Target, a CENP-V/GFA domain-containing protein from Pseudomonadota: MAPDTLSGSCDCGSAGWHLSGDPGAVTACNCTLCRRYGALWAYDVEHGRITLHGPTQTYVRAGKQDPALEIHFCPACACVICWRGLRLEADGSRRMAVNIRLADPDAVAHLAIDHFDGLDSFDDLPPDGRCVRDLWF

Starting minibinder, 85 residues: GVSNMSFEEARDEAIRLARRAAEASRGDPEAAAAYRKLEEKLEKAKNRMVESDNFEKRLKRVLRAFQRGSPRALDLVRELNNPPN

Modelled complex:
């Protein structure tokens, strides 16, 4: 069988990620930051199923008193690669999600979308049965 | 104190306390369900971007209520589960 590894790459090719195993449903968050990126998130922890490669710069949201996350982007082409937790979890892992938009569209078109209300309720919105191809292609 | 906790510390402590509260509420299915819903929401928070100080503030109010044994704890949990608007 072919390896169950998904890859994503920024536009210029210098940075990206690998995700082993099934990404499952991907999350579309409506918060003011996520909507500006148009990102779709696949979650895991660093060194679990996700590896990063290439150079990135980070953005920590301006004006947050105690920010929890940093955004990684390619400094050459500006593509958003992932977010990472700024602090380790109690078990020593680091929270992380990769931007599925960087993967080959054919590899991710079938994935279901979890709509998450990060703007107000901090909860899932009702599922609408749509996949990545229905909203992003 | 609670005000000095990071989001991750507050989340993890609230998960622990919600789990305990659900177990202690076996005789009240509605209360137990509210506490388990909080636990589920906070476990999911491990895999979500937290952008708003408002969620963290509401979570810390719940934690303080748990610590004080406040009779308002369940009401605050319900508000966190189903915020207005």
């Amino acid at each position: 069988m072919a390896p169950d590894t998904l890859s994503g790459s920024c536009d210029c090719g210098s940075a990206g990620w690998h995700l082993s195993g099934d990404p499952g449903a991907v999350t579309a968050c409506n918060c003011t930051l996520c909507r500006r990126y148009g990102a779709l998130w696949a979650y895991d922890v660093e060194h679990g199923r996700i590896t990063l490669h290439g150079p990135t710069q980070t953005y920590v949201r301006a004006g947050k008193q105690d920010p929890a996350l940093e955004i990684h982007f390619c400094p050459a082409c500006a593509c958003v690669i992932c977010w990472r937790g700024l602090r380790l979890e109690a078990d020593g892992s680091r929270r992380m999600a990769v931007n599925i938009r960087l993967a080959d569209p054919d590899a991710v078109a079938h994935l279901a979308i979890d709509h998450f209300d990060g703007l107000d309720s901090f909860d899932d919105l009702p599922p609408d049965g749509r996949c990545v191809r229905d909203l992003w292609f | 104190g609670v005000s000095n906790m990071s989001f991750e510390e507050a989340r993890d402590e609230a998960i622990r306390l919600a789990r305990r509260a659900a177990e202690a509420s076996r005789g009240d299915p509605e209360a137990a369900a509210a506490y388990r819903k909080l636990e589920e929401k906070l476990e999911k928070a491990k895999n979500r971007m937290v952008e708003s100080d408002n969620f963290e503030k509401r979570l810390k109010r719940v934690l303080r209520a748990f610590q004080r044994g406040s009779p308002r704890a369940l009401d605050l949990v319900r508000e966190l589960n189903n915020p207005p608007n």

The site combined nonpolar target side chains, including Tyr43, Leu69, Trp83, Phe116 and Phe122, with basic ones (Arg61, Lys64, Arg87, Arg95) and acidic ones (Asp66, Glu89, Asp123, Asp124). The binder met it mainly with its first three helices and the loop between helices 2 and 3. Every structure and outcome here was computed, and none was tested experimentally. Each round edited the best design so far, called the reference.

## Round 1: positions 8 and 55

Serine went in place of Glu8, a helix 1 residue salt-bridged to target Arg87 and Arg95, and tryptophan in place of Phe55, which rested on target Phe122 from helix 3. Against the reference, the variant ranked lower for predicted binding. It could not be placed reliably on the target. Lost charge pairing or an oversized ring may have been responsible.

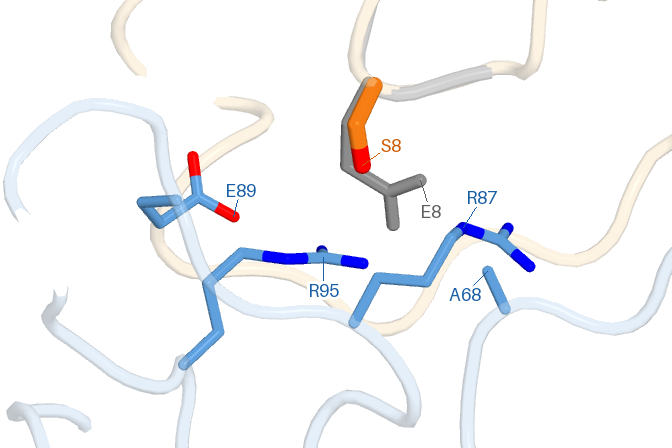
Serine (orange) in place of Glu8 (gray), overlaid on the reference pose, with target Arg87, Glu89 and Arg95 in blue. Throughout, dashed lines are the polar contacts of just the one model drawn; only those that persist from model to model count as bonds in the text.

## Round 2: positions 50, 51 and 55

Tyrosines went in place of Val50 and Phe55, both in contact with target Phe122. Asparagine went in place of loop residue Glu51, which touched target Cys31, hydrogen-bonded to Thr32 and paired with Arg61. The swaps left a weaker predicted binder, with an uncertain pose. Asparagine is shorter than glutamate and uncharged, and the tyrosines may have crowded each other.

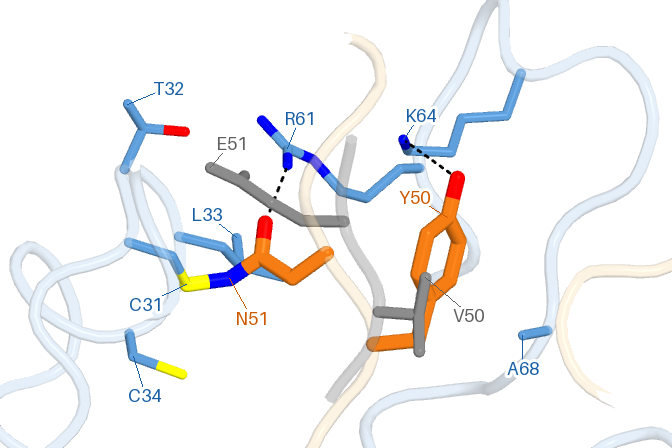
Asparagine in place of Glu51 and tyrosine in place of Val50, with target Cys31, Thr32 and Arg61.

## Round 3: positions 41 and 51

Alanine went in place of Glu51, the partner of target Arg61, and glutamate in place of Lys41 in helix 2, which bonded to target Asp123 and the backbone of Ser121 and Phe122. The complex was predicted to form far less readily. No dependable structure emerged, but the edits removed two salt bridges and probably set an acid against target Asp123.

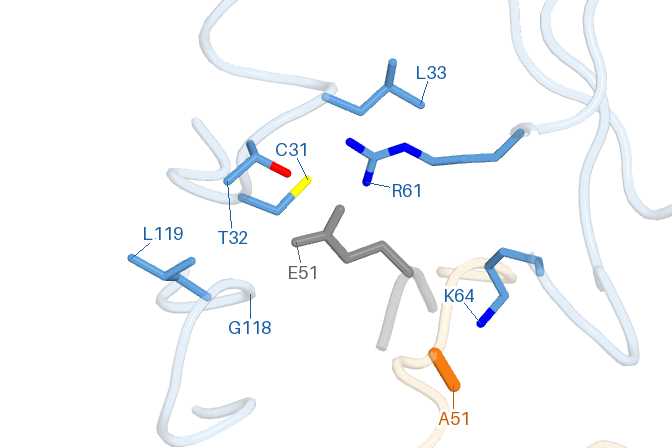
Alanine in place of Glu51, overlaid on the reference pose, with target Cys31, Thr32 and Arg61.

## Round 4: positions 6, 48 and 83

Threonine went in place of Ser6, which grazed the target, isoleucine in place of Pro83, which lay on target Ser121, and serine in place of Arg48. That loop arginine lay against target Tyr43, Phe116 and Phe122 and paired with Asp124. The variant ranked far below the reference for predicted binding. Its placement was unresolved. Losing arginine's reach and charge seemed the likeliest cause, though that edit was not isolated.

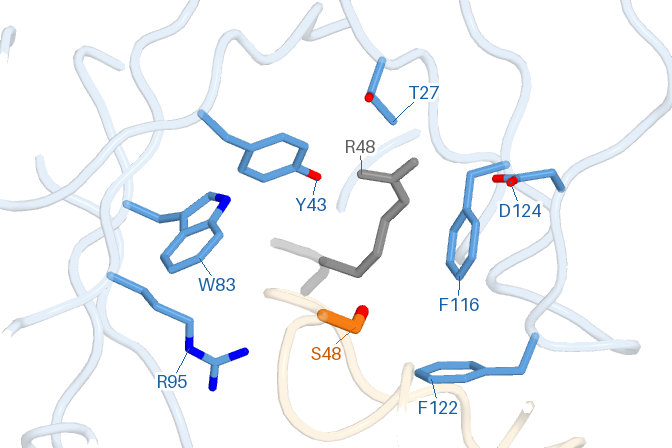
Serine in place of Arg48, with target Tyr43, Phe116, Phe122 and Asp124.

## Round 5: position 11

Histidine went in place of Arg11 in helix 1, which paired with target Glu89 but sat near the like-charged Arg95. The swap gave a stronger predicted binder, which became the reference.

Binder His11 and Phe7 now lay on target Phe122, and binder Ala45 reached target Phe116, although several salt bridges were lost. Better aromatic packing and less repulsion may have outweighed them. Contacts also shifted along the binder's loop and helix 3.

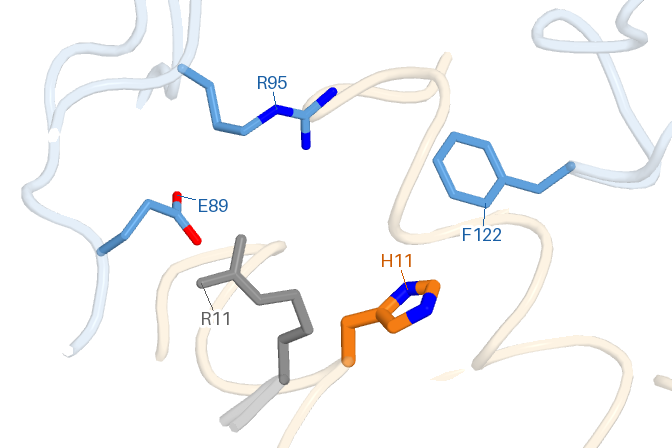
Histidine in place of Arg11, with target Glu89, Arg95 and Phe122.

## Round 6: position 56

Glutamine went in place of Glu56 in helix 3, which paired with target Lys64 in the new reference. Upon this edit, the modelled complex formed far less readily. No trustworthy pose remained. Glutamine is about the same size as glutamate, so the missing charge was the probable cause.

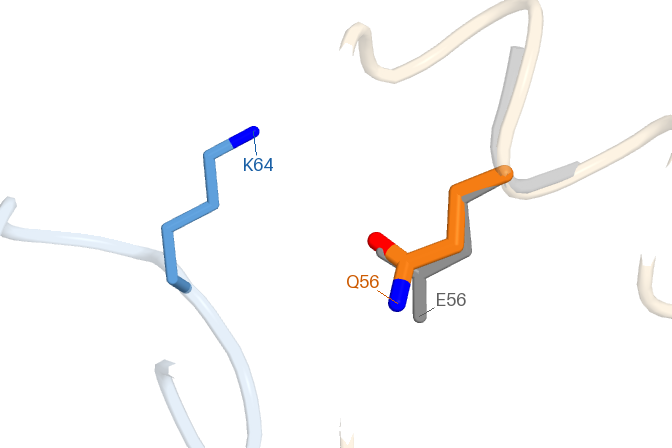
Glutamine in place of Glu56, with target Lys64.

## Round 7: positions 8, 47 and 54

Valine went in place of Glu8, which touched target Ala68 and Arg87, and glutamate in place of Asn47, whose backbone bonded to target Arg95. Tyrosine went in place of Asn54, which hydrogen-bonded to target Leu119 and Asp120. Predicted binding ranked far below the reference. Lost hydrogen bonds or valine's poor fit in helices could have contributed, but there was no reliable structure to check.

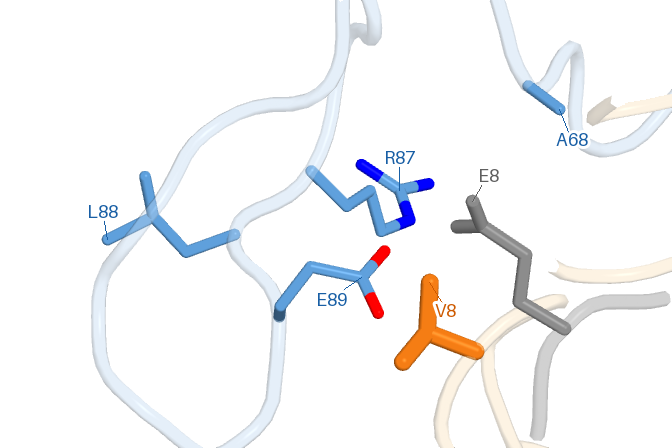
Valine in place of Glu8, with target Ala68, Arg87 and Glu89.

## Round 8: position 54

Lysine went in place of Asn54, the helix 3 residue bonded to target Asp120 and the Leu119 backbone. This left a weaker predicted binder. Lys54 formed a salt bridge with target Asp120, but the bonds to Leu119 disappeared, as did backbone bonds from the binder's loop to target Tyr43 and Arg95. The charge pair apparently did not repay those losses.

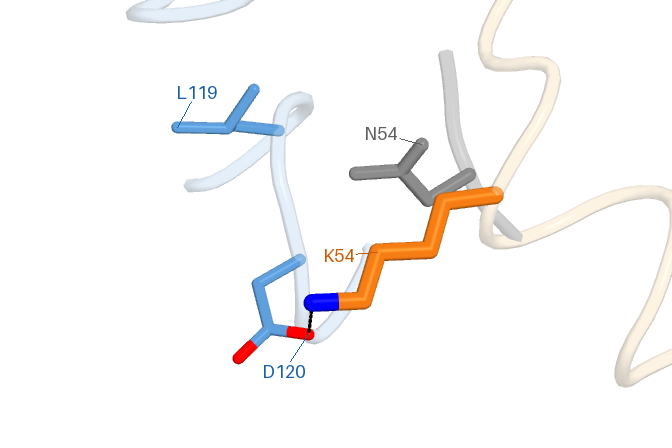
Lysine in place of Asn54, with target Leu119 and Asp120.

## Round 9: positions 5 and 48

Glutamate went in place of Met5, which brushed target Asp66, and methionine in place of Arg48, whose partners included target Thr27, Asp114 and Asp124. The complex was expected to form far less readily, and its geometry was uncertain. Methionine offers length without arginine's polar bonds, which may explain the drop, although Glu5 could also have repelled target Asp66.

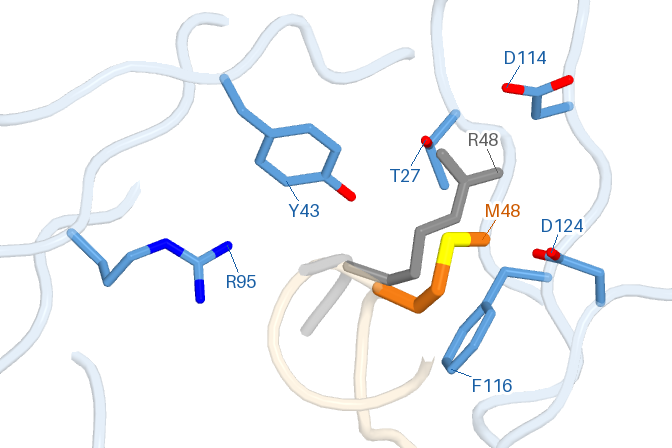
Methionine in place of Arg48, overlaid on the reference pose, with target Thr27, Asp114 and Asp124.

## Round 10: position 49

Leucine went in place of Met49, a loop residue nestled against target Cys29, Trp83, Phe116 and Phe122. Benchmarked against the reference, the variant ranked far lower for predicted binding. Leu49 kept only target Trp83, and its binder neighbours Asn47 and Glu51 lost hydrogen bonds. Leucine's branched bulk may have displaced the loop where flexible methionine had fitted.

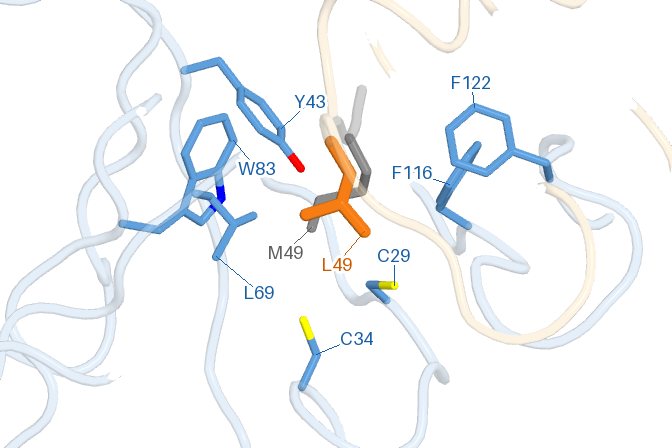
Leucine in place of Met49, with target Cys29, Trp83, Phe116 and Phe122.

## Round 11: positions 5 and 55

Glycine went in place of Met5, at the fringe near target Asp66, and leucine in place of Phe55, which covered target Ser121 and Phe122. The swaps weakened predicted binding. Leu55 still touched target Phe122, but binder Phe7 and His11 no longer did. The ring at position 55 may have organized that cluster, though an effect of glycine could not be excluded.

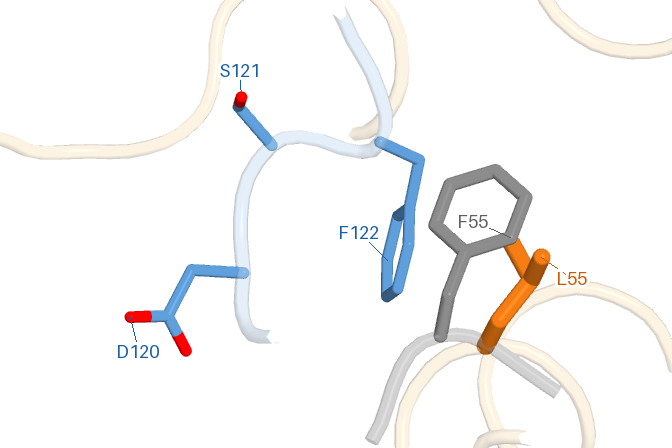
Leucine in place of Phe55, with target Asp120, Ser121 and Phe122.

## Round 12: positions 45 and 54

Asparagine went in place of Ala45, which touched target Phe116 and Phe122 from the end of helix 2, and lysine in place of Asn54, the partner of target Leu119 and Asp120. The modelled complex formed more readily, and both edits entered the reference.

Asn45 kept the aromatic contacts and added hydrogen bonds to target Asp123 and the Phe122 backbone, while Lys54 paired with target Asp120. Lysine alone had lost to the same reference in round 8, so the gain pointed to Asn45, probably through its new bonds.

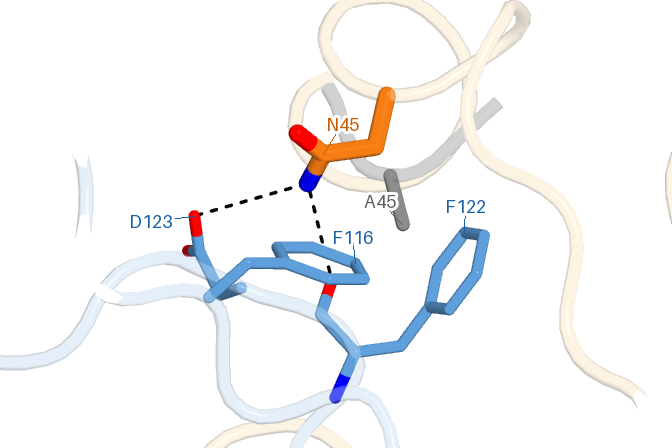
Asparagine in place of Ala45, with target Phe116, Phe122 and Asp123.

## Round 13: position 47

Leucine went in place of Asn47, a loop residue now resting on target Tyr43. The variant ranked about level with the reference for predicted binding and was not kept. Leu47 also reached target Asp44 and Arg95, but packing lost at binder Glu8, Leu42 and Lys54 may have cancelled the benefit.

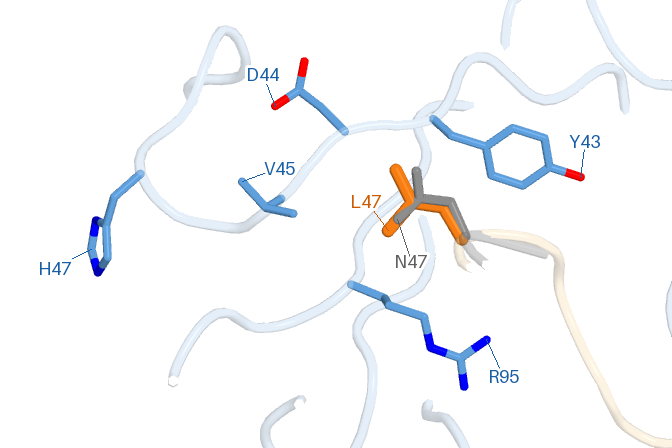
Leucine in place of Asn47, with target Tyr43, Asp44 and Arg95.

## Round 14: position 53

Alanine went in place of Asp53 in helix 3, which was salt-bridged to target Lys64. The swap left a weaker predicted binder. Ala53 made no lasting contact, and gains at binder Ser6 and Glu8 apparently did not make up for the missing charge pair.

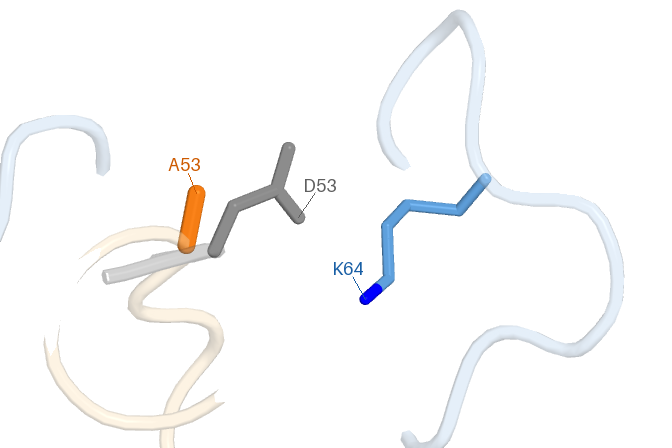
Alanine in place of Asp53, with target Lys64.

## Round 15: positions 51, 52 and 80

Glutamine went in place of Glu51, which touched target Leu33 and bonded to the backbone of target Ala68 and Leu69. Asparagine went in place of Ser52 and phenylalanine in place of Leu80, both only marginal contacts. The complex was predicted to form less readily.

Gln51 lost target Leu33 and Leu69, Asn52 bonded to the backbone of target Gly118, and Phe80 found no stable partner. The looser hold at position 51 was a plausible but unisolated cause.

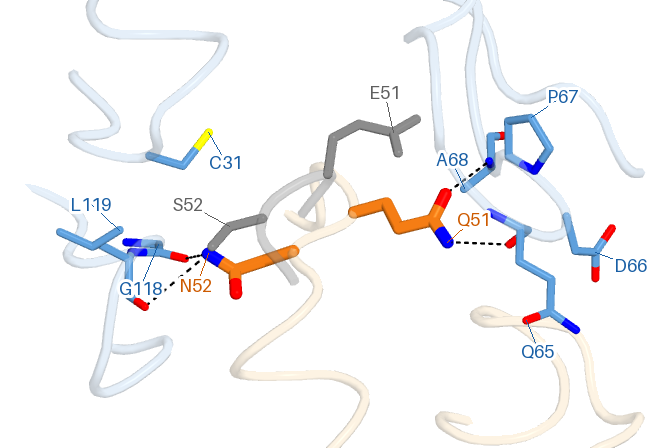
Glutamine in place of Glu51 and asparagine in place of Ser52, with target Pro67, Ala68 and Gly118.

## Round 16: positions 11, 47 and 49

Arginine went in place of His11, which lay on target Phe122, and leucine in place of Asn47, on target Tyr43. Alanine went in place of Met49, then against target Ala68, Leu69, Trp83 and Arg95. The variant ranked higher for predicted binding and became the reference.

Arg11 regained target Glu89, Leu47 lay on target Tyr43 and Arg95, and Ala49 touched only target Trp83. Leu49 had made that same contact in round 10, so contacts alone did not explain the result. Small alanine may have let the loop settle, but no edit could be credited separately.

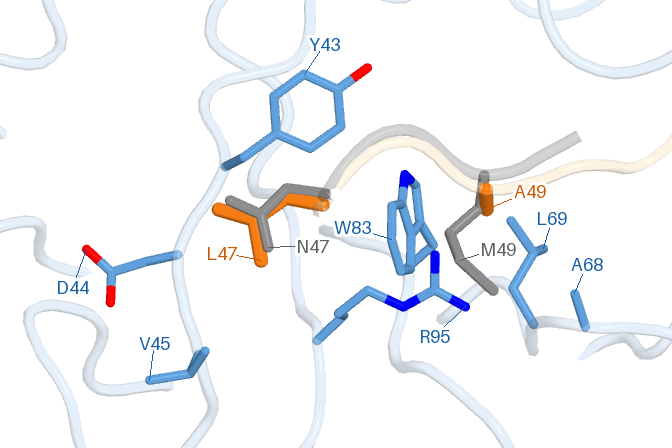
Alanine in place of Met49 and leucine in place of Asn47, with target Tyr43, Trp83 and Arg95.

## Final design

The round 16 variant was the best overall: GVSNMSFEEARDEAIRLARRAAEASRGDPEAAAAYRKLEEKLEKNKLRAVESDKFEKRLKRVLRAFQRGSPRALDLVRELNNPPN

It ranked far above the start for predicted binding, with a confidently modelled interface. It differed by Asn45, Leu47, Ala49 and Lys54, position 11 having returned to arginine.

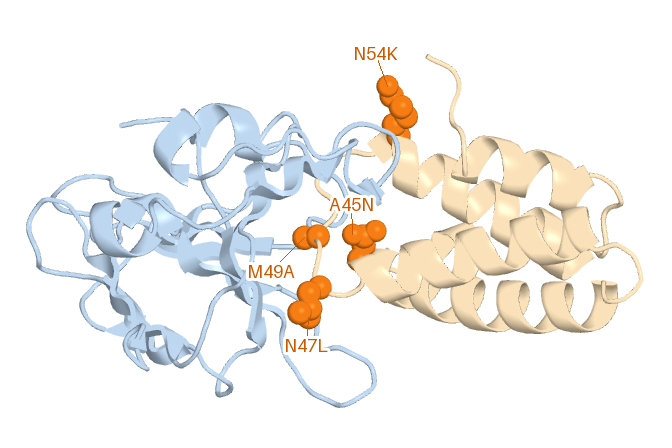
The final complex, with the target pale blue, the binder pale orange and side chains changed from the start as orange spheres.

## What the predictions favored

The predictions favored a binder that covered the target's aromatic rings while bonding to the acids beside them. Binder Asn45 and Arg48 did both, lying on target Phe116 and Phe122 and together reaching Asp114, Asp123 and Asp124. Binder Phe7 and Phe55 added rings around target Phe122, and binder Lys41 and Lys44 lined the same acidic strand. Near target Lys64, acids were preferred at binder positions 51, 53 and 56. Single edits supported the latter two, although Glu56 had no salt bridge in the final model.

Other preferences depended on context. Histidine beat arginine at binder position 11 early on, yet the best design carried arginine. Position 47 accepted asparagine or leucine, and Lys54 advanced only alongside Asn45. Position 49, facing target Trp83, accommodated methionine or, with accompanying edits, alanine.

The predictions argued against leucine at binder position 49 and against neutralizing Asp53 or Glu56. Every variant that replaced binder Glu8, Lys41, Arg48, Glu51 or Phe55 also ranked lower, though those edits were only tried in combination.